Target, 4a-hydroxytetrahydrobiopterin dehydratase: MFVRFIVLLLVSFNQGFAKTCKLSEAELSQALPHLEAAGWALTETGDAIERIFTFSDSNEAFGFMTRCALKAESINHHPKWSNVYNRVAVTLTTHDVGGLSNLDLNMAVFMVELAG
Starting antibody Fv, VH and VL, each numbered in order from its first residue: VH: EVQLVESGGGLVQPGGSLRLSCAASGFTVSKIAMTWVRQAPGKGLEWVSVIYVYGGIYYADSVKGRFTISRHNSKNTLFLQMNSLRAEDTAVYYCARFNRLRGMDVWGQGTTVTVSS VL: DIQMTQSPSSLSASVGDRVTITCRASQSIDEFLNWYQQKPGKAPKLLIFAALDLATGAPSRFSGSGSGTDFTLTISSLQPEDFATYYCQQSKELSSLTFGQGTKLEIK

A model of the two together, with the target as the first chain:
């Protein structure tokens, strides 16, 4: 019983306490083609991804931002973004590691799925 | 200041080969997608090939199997190897840097390739 | 491949005129539409990206509109230096970055 709980805790801590780390070149090579196919673009410095989301009106754009803000708070990782009318321009990067991290990927996938 | 300079154009017979070069300054070729675009005399722009930062290389159907895009990171230079050249490959060849969101924002001046007997 | 069709093929206009050029994609390209200007003997120059956004250094008289399949480039008050050929280009399909056939603008 005790040993089983400790193993579950170690698995949980590894999964739940994974340090925010800069993505390796191998991880970028696997992830970036899929993100680019979904509309993201690597910035010219290679340390961020950016995309514009276009909605039918400003209410839909604000609703999208509100739901993304809830997600951002839950993972403690916030986008750089702006809104003009029905368009939301988004940049994702992780300043603490000077590049892209697992949290940028998490947020990027959420935004694409939410926008539909 | 960001700049691209193409070279390697010239006159070549059908079935021949040429290698075009595109020297970059002011930015790093390995950190952004790079593309070749050509323009036949009196015609419009035709996309030729693109190389993305993370692995993807694509060609227009008209050049697939004959042309090879590559880059040499230590020279900060993009290349286009053109084999089995045909008369319809006669064009000015431009290199450009590319971003899916922001387009082809920097272009070279072009280098002329003439394929003629 | 996504085909890009521009209209008109050519037009003439006077300095000060409002000019509109259209571009139609054979399938939805969302906002992934760019506009380029090319003057005779010169390389193309980016004017508009992401359908609506003015490129750095492009004059504010240029604007883009549209999304999906139908896009428009507008010059609000034509200047003599705007004599050029204009191209649209899609970047929705990462494996094929197709251009429209071009629109030649002549100044009367």
């Amino acid at each position: 019983m005790f040993v089983r709980f400790i193993v579950l805790l170690l698995v949980s801590f590894n999964q739940g306490f994974a340090k925010t780390c800069k993505l390796s070149e191998a991880e970028l090579s696997q992830a970036l083609p899929h993100l680019e196919a979904a509309g993201w673009a690597l910035t010219e410095t290679g340390d961020a991804i950016e995309r514009i989301f276009t909605f039918s009106d400003s209410n839909e754009a604000f609703g999208f931002m509100t739901r993304c803000a809830l997600k951002a708070e839950s993972i403690n990782h916030h986008p750089k973004w702006s809104n003009v009318y029905n368009r939301v321009a988004v940049t994702l990067t992780t300043h603490d590691v000077g590049g892209l991290s697992n949290l940028d990927l998490n947020m990027a996938v959420f935004m694409v799925e939410l926008a539909g | 200041e960001v700049q691209l300079v193409e070279s390697g154009g010239g006159l070549v017979q059908p079935g021949g080969s040429l290698r075009l070069s595109c020297a970059a300054s002011g930015f790093t070729v390995s950190k952004i997608a790079m593309t070749w675009v050509r323009q036949a005399p009196g015609k419009g722009l035709e996309w030729v090939s693109v190389i993305y930062v993370y692995g993807g290389i694509y060609y227009a159907d008209s050049v697939k199997g004959r042309f090879t895009i590559s880059r040499h990171n230590s020279k900060n230079t993009l290349f286009l190897q053109m084999n089995s050249l045909r008369a319809e490959d006669t064009a000015v060849y431009y290199c450009a840097r590319f971003n899916r969101l922001r387009g082809m924002d920097v272009w070279g001046q072009g280098t002329t390739v003439t394929v003629s007997s | 491949d996504i085909q890009m069709t521009q209209s008109p093929s050519s037009l003439s206009a006077s300095v000060g005129d409002r000019v509109t050029i259209t571009c139609r994609a054979s399938q939805s390209i969302d906002e992934f539409l760019n506009w380029y200007q090319q003057k005779p003997g010169k390389a193309p120059k980016l004017l508009i990206f992401a359908a609506l956004d003015l490129a750095t250094g492009a004059p504010s008289r240029f604007s883009g509109s549209g999304s999906g399949t139908d896009f428009t480039l507008t010059i609000s008050s034509l200047q003599p230096e705007d004599f050029a050929t204009y191209y649209c280009q899609q970047s929705k399909e990462l494996s094929s970055l197709t251009f429209g056939q071009g629109t030649k603008l002549e100044i009367k």

Every structure here is computed rather than measured, and every verdict on binding reflects the predicted quality of the interface, with no experiment behind it.

## Mutant 1: VH Arg100 to Gly

For the replacement of VH Arg100 to Gly, predicted binding deteriorates sharply relative to the working design, which at this point is the starting antibody. VH Arg100 sits in CDR-H3, and its side chain hydrogen-bonds to the backbone of the target's Glu36, near the end of a helix. With Gly100, the model can no longer place this residue reliably against the target. Gly has no side chain to offer the surface, which is probably part of the problem. The working design keeps Arg100.

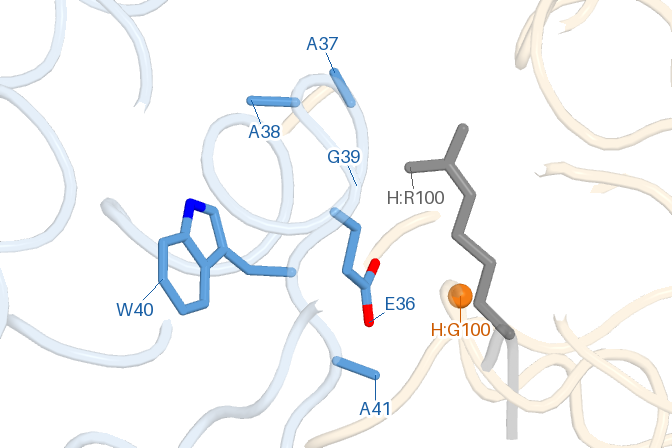
VH Arg100 to Gly, with the old side chain in gray, the new residue in orange and the target's residues, from Glu36 to Ala41, in blue. Here and below, any dashes link polar atoms that lie close in one sampled model; the text counts only contacts that most of the models share.

## Mutant 2: VH Arg100 to Ile

With VH Arg100 to Ile in place, the binder is predicted to outperform the working design. The hydrogen bond from Arg100 to the backbone of the target's Glu36 is gone. In its place, Ile100 lies against the target's Glu36, Gly39, Trp40 and Ala41, where the helix gives way to a loop. The change has costs elsewhere in VH: Ile32 loses its contact with the target's Glu44, and Val53 and Tyr54 both lose theirs with the target's Leu42. A plausible reading is that a nonpolar side chain suits the nonpolar surface offered by Trp40 and Ala41. Ile100 is carried forward into the working design.

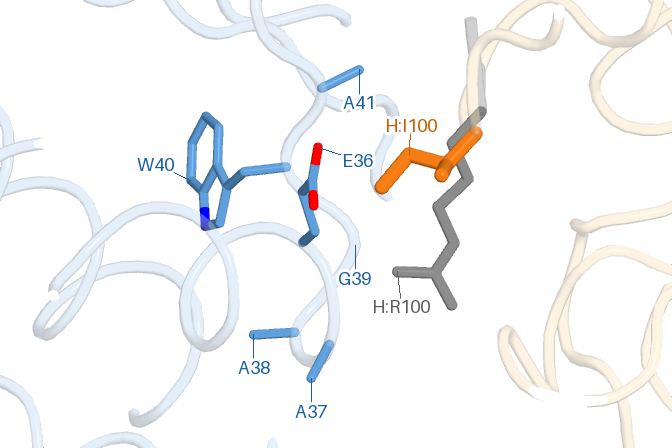
VH Arg100 to Ile, beside the target's Glu36, Gly39, Trp40 and Ala41.

## Mutant 3: VL Phe32 to Leu

The VL Phe32 to Leu mutant is predicted to lose affinity for the target compared with the working design. Phe32 belongs to CDR-L1, and its ring rests against the target's Gly39. Leu32 makes no lasting contact with the target, and across the interface VH Tyr54 loses its packing against the target's Glu25. Leu is smaller than Phe and has no aromatic ring, so it may simply cover less of this spot. Phe32 stays in the working design.

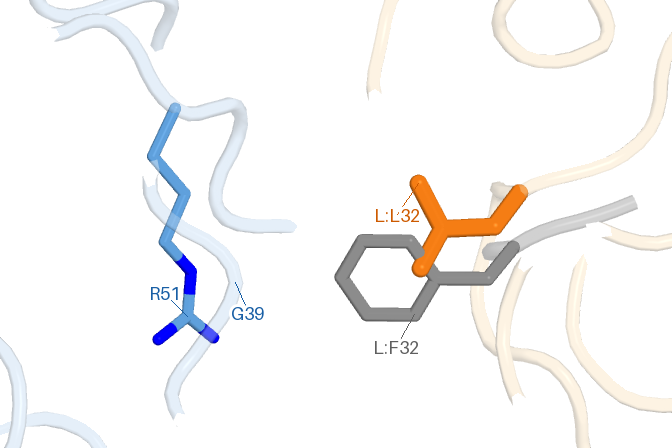
VL Phe32 to Leu, near the target's Gly39 and Arg51.

## Mutant 4: VH Arg102 to Phe

For VH Arg102 to Phe, predicted binding deteriorates greatly relative to the working design. Arg102, in CDR-H3, forms a salt bridge with the target's Glu50, which lies on a strand. The model finds no trustworthy position for Phe102. Phe carries no charge, so it cannot pair with the acidic Glu50, and that is a likely contributor to the loss. Arg102 is retained.

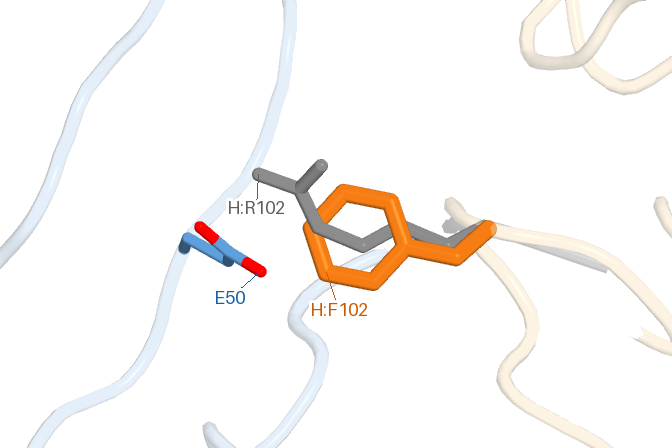
VH Arg102 to Phe, laid onto the earlier design's pose, with the target's Glu50.

## Mutant 5: VH Tyr54 to Phe

With VH Tyr54 to Phe in place, the binder is predicted to fall far short of the working design. Tyr54 sits in CDR-H2 and does two jobs: it hydrogen-bonds to the target's Glu25, and it packs against a helical stretch of the target made up of Glu25, Leu28, Ser29, Leu32 and Pro33. Phe54 keeps the ring and lacks only the hydroxyl, yet the model cannot settle it in the interface. Since that hydroxyl is the one thing removed, the lost hydrogen bond is the natural suspect. Tyr54 stays.

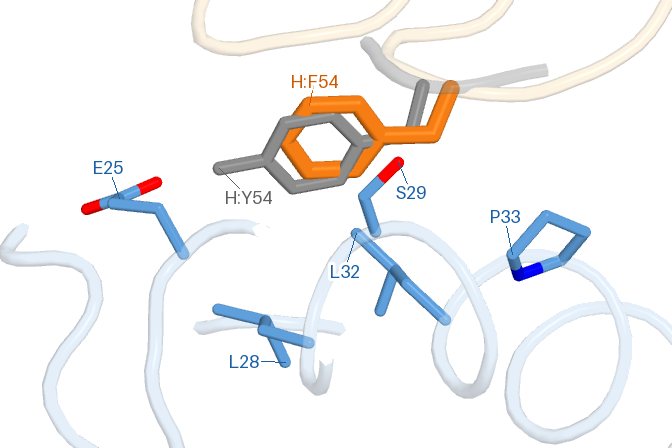
VH Tyr54 to Phe, against the target's Glu25, Leu28, Ser29, Leu32 and Pro33.

## Mutant 6: VH Ile100 to Pro

The VH Ile100 to Pro mutant is predicted to lose affinity for the target relative to the working design. This replacement returns to the CDR-H3 position that now holds Ile. Ile100 touches the target's Glu36, Gly39, Trp40 and Ala41, whereas Pro100 touches only Glu36 and Ala41. Pro is nonpolar too, but its ring restricts the backbone, and that may sit poorly in this loop. The working design keeps Ile100.

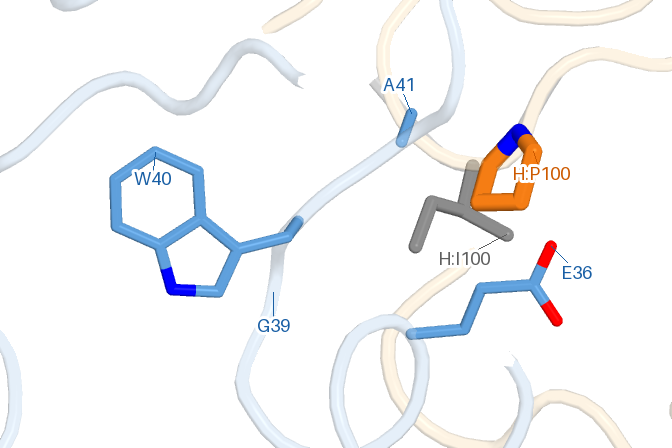
VH Ile100 to Pro, with the target's Glu36, Gly39, Trp40 and Ala41.

## Mutant 7: VH Asn99 to Met with VL Phe32 to Tyr

For VH Asn99 to Met combined with VL Phe32 to Tyr, predicted binding deteriorates severely relative to the working design. Asn99, in CDR-H3, uses its side chain to hydrogen-bond to the backbone of the target's Leu42, while VL Phe32 rests against the target's Gly39. Neither Met99 nor Tyr32 is placed with any confidence. Met is a poor substitute for Asn as a hydrogen-bonding side chain, which may matter here, but the two replacements arrive together and this mutant cannot divide the blame between them. Both are dropped, so Asn99 and Phe32 remain.

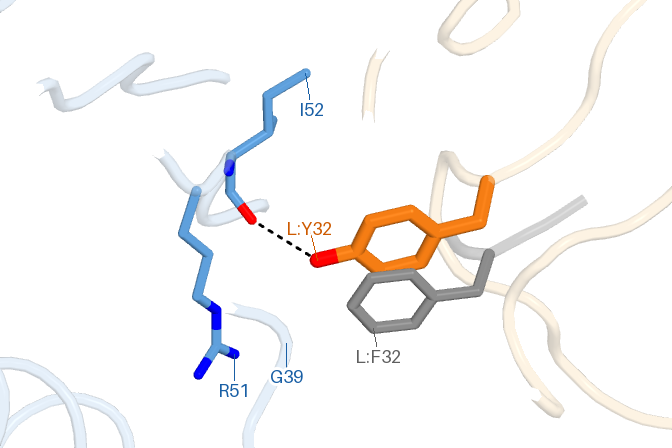
The VL Phe32 to Tyr half of this mutant, near the target's Gly39, Arg51 and Ile52.

## Mutant 8: VH Tyr54 to Ser with VL Asp53 to Leu

With VH Tyr54 to Ser and VL Asp53 to Leu in place, the binder is predicted to perform far worse than the working design. Tyr54 again supplies the hydrogen bond to the target's Glu25 and the packing along that helical stretch. VL Asp53, in CDR-L2, forms a salt bridge with the target's Arg87. The model places neither Ser54 nor Leu53 reliably. Ser has a hydroxyl but no ring, and Leu has no charge to offer Arg87, so either replacement could do harm. Tyr54 to Phe is already very costly by itself, but nothing here isolates the effect at Asp53. The working design is unchanged.

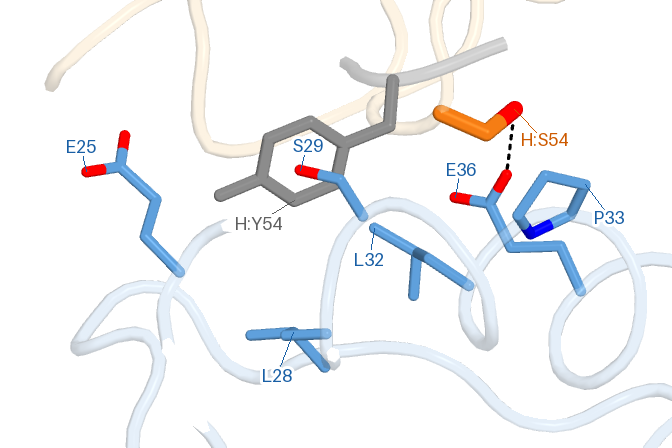
The VH Tyr54 to Ser half of this mutant, with the target's Glu25, Leu28, Ser29, Leu32, Pro33 and Glu36.

## Mutant 9: VH Arg102 to Lys

The VH Arg102 to Lys mutant is predicted to lose much of its affinity for the target compared with the working design. Lys keeps the positive charge, and the model still shows a salt bridge between residue 102 and the target's Glu50. The listed contacts therefore do not explain the size of the drop. One possibility is that Arg, whose charge is spread over a broader group, suits this site in a way Lys does not. Arg102 stays.

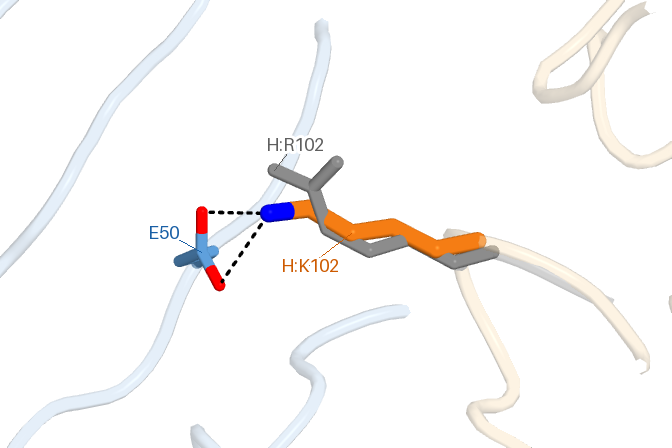
VH Arg102 to Lys, facing the target's Glu50.

## Mutant 10: VL Glu31 to Ala with VL Phe32 to Tyr

For VL Glu31 to Ala combined with VL Phe32 to Tyr, predicted binding improves relative to the working design. Both positions are in CDR-L1. Glu31 only grazes the target, at Arg51, Ile52, Phe53, Thr54 and Arg87, and Ala31 does little more than that at Ile52, Thr54 and Arg87. Tyr32 changes more: it still rests against the target's Gly39, and its side chain now hydrogen-bonds to the backbone of the target's Gly39 and Ile52. Nearby, VL Ser67 gains packing against the target's Thr54, while VL Lys92 comes close to the target's Arg51, a pairing of like charges that would not be expected to help. The hydroxyl that Tyr adds to the ring may well contribute, but the two replacements are not separated, so neither earns the credit alone. Ala31 and Tyr32 both join the working design.

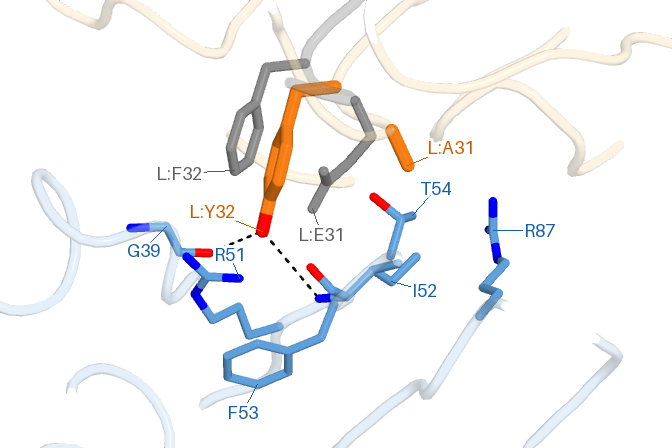
VL Glu31 to Ala and Phe32 to Tyr, with the target's Gly39, Arg51, Ile52, Phe53, Thr54 and Arg87.

## Mutant 11: VH Arg97 to His

With VH Arg97 to His in place, the binder is predicted to underperform the working design. Arg97, in CDR-H3, forms a salt bridge with the target's Glu44, in a loop. His97 holds no steady contact with the target, and VH Tyr54 also loses its packing against the target's Leu28. His is shorter than Arg and mostly uncharged at neutral pH, so it is probably a weaker partner for an acid. Arg97 is kept.

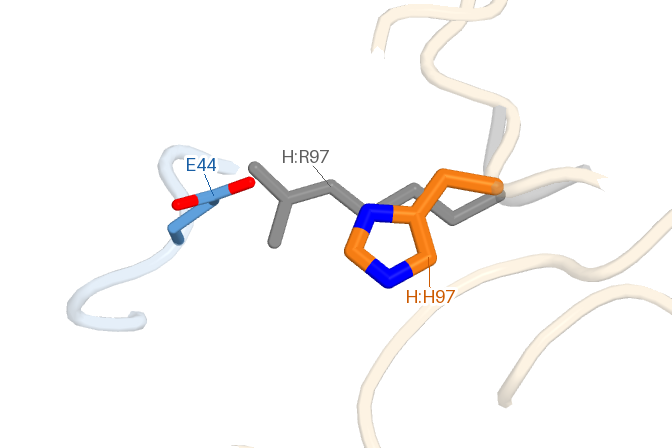
VH Arg97 to His, near the target's Glu44.

## Mutant 12: VL Leu94 to Ser

The VL Leu94 to Ser mutant is predicted to gain affinity for the target over the working design. Leu94, in CDR-L3, packs against the target's Glu36. Ser94 preserves that contact, and its side chain adds a hydrogen bond to the backbone of the target's Ala37. In VH, Tyr52 gains packing against the target's Glu36, and Val53 and Tyr54 both gain contact with the target's Leu42. A small polar side chain probably suits this spot because it can bond to exposed backbone where Leu cannot. Ser94 is carried forward, alongside VH Ile100 and VL Ala31 and Tyr32.

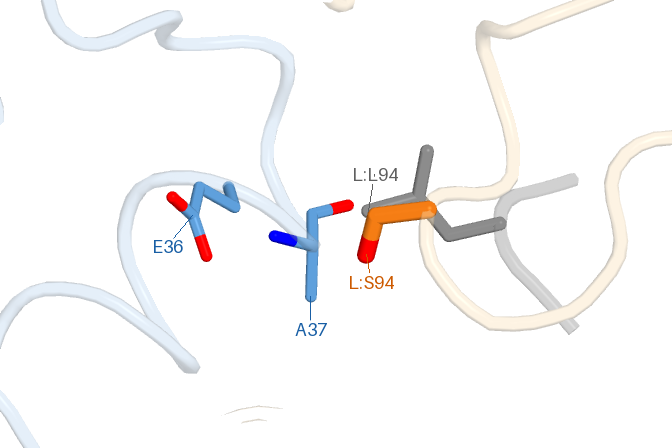
VL Leu94 to Ser, beside the target's Glu36 and Ala37.

## Mutant 13: VL Asp30 to Gly

For VL Asp30 to Gly, predicted binding stays about the same as in the working design. Asp30, in CDR-L1, forms a salt bridge with the target's Arg51 and a hydrogen bond to the target's Thr54. Gly30 retains only a faint touch on Thr54. Two neighbors in VL also give something up: Tyr32 loses its packing against the target's Ile52, and Ser67 loses a hydrogen bond to the target's Asn86. On contacts alone one would expect a penalty, and the contacts do not explain why none is predicted. With no gain to justify the swap, Asp30 stays.

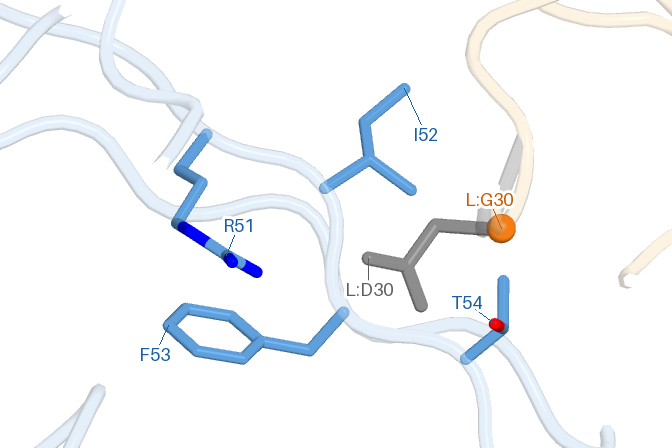
VL Asp30 to Gly, with the target's Arg51, Ile52, Phe53 and Thr54.

## Mutant 14: VH Ile100 to Leu

With VH Ile100 to Leu in place, the binder is predicted to match the working design, near enough. In the current model Ile100 packs against the target's Glu36 and Ala41, and Leu100 packs against the same two residues. Ile and Leu are nonpolar side chains with the same number of atoms, so it is reasonable that they serve about equally well. Ile100 remains.

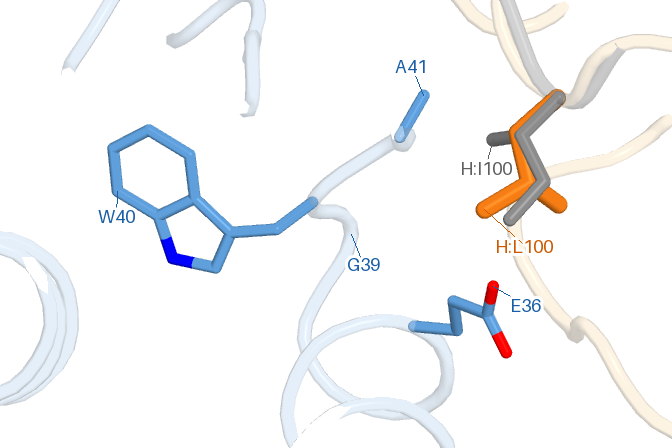
VH Ile100 to Leu, near the target's Glu36, Gly39, Trp40 and Ala41.

## The overall best

The best design overall is the working design as it now stands. It differs from the starting antibody by VH Arg100 to Ile, VL Glu31 to Ala, VL Phe32 to Tyr and VL Leu94 to Ser, and it is predicted to bind far better than the start.

Final antibody Fv, VH and VL: VH: EVQLVESGGGLVQPGGSLRLSCAASGFTVSKIAMTWVRQAPGKGLEWVSVIYVYGGIYYADSVKGRFTISRHNSKNTLFLQMNSLRAEDTAVYYCARFNILRGMDVWGQGTTVTVSS VL: DIQMTQSPSSLSASVGDRVTITCRASQSIDAYLNWYQQKPGKAPKLLIFAALDLATGAPSRFSGSGSGTDFTLTISSLQPEDFATYYCQQSKESSSLTFGQGTKLEIK

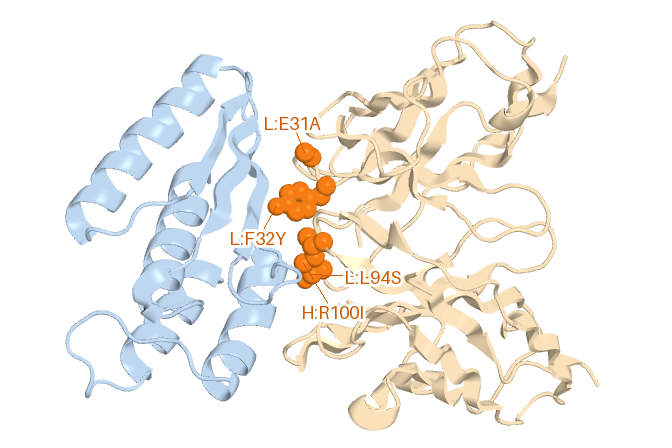
The whole final complex, with the target in pale blue, the binder in pale orange and the side chains that differ from the start as orange spheres.

## What this target wants from a binder

The predictions favor a binder that matches each patch of the target with its own kind of side chain. On the target's helical face, VH position 54 calls for Tyr: Phe, which lacks only the hydroxyl, is predicted to be far worse. Opposite the target's acids, Arg is favored at VH 97, facing Glu44, and at VH 102, facing Glu50. His falls short at 97, and at 102 even Lys is a poor stand-in, so charge alone does not seem to be enough.

At VH 100, beside the target's Glu36 and Ala41, the predictions favor a nonpolar Ile or Leu. Arg is weaker there, Pro is worse than Ile, and Gly is best avoided. At VL 94, a small polar Ser that reaches the backbone of the target's Ala37 is preferred to Leu.

VL 32 favors an aromatic residue over Leu. Tyr is part of the best design, but it is never tried alone, so its advantage over Phe remains likely rather than shown. The same caution covers VL Ala31. VH Asn99 and VL Asp53 make sensible polar contacts with the target's Leu42 backbone and Arg87, and are prudent to keep, though each is replaced only alongside another residue. VL Asp30 appears to be dispensable despite its salt bridge, a reminder that a visible contact does not always carry predicted affinity.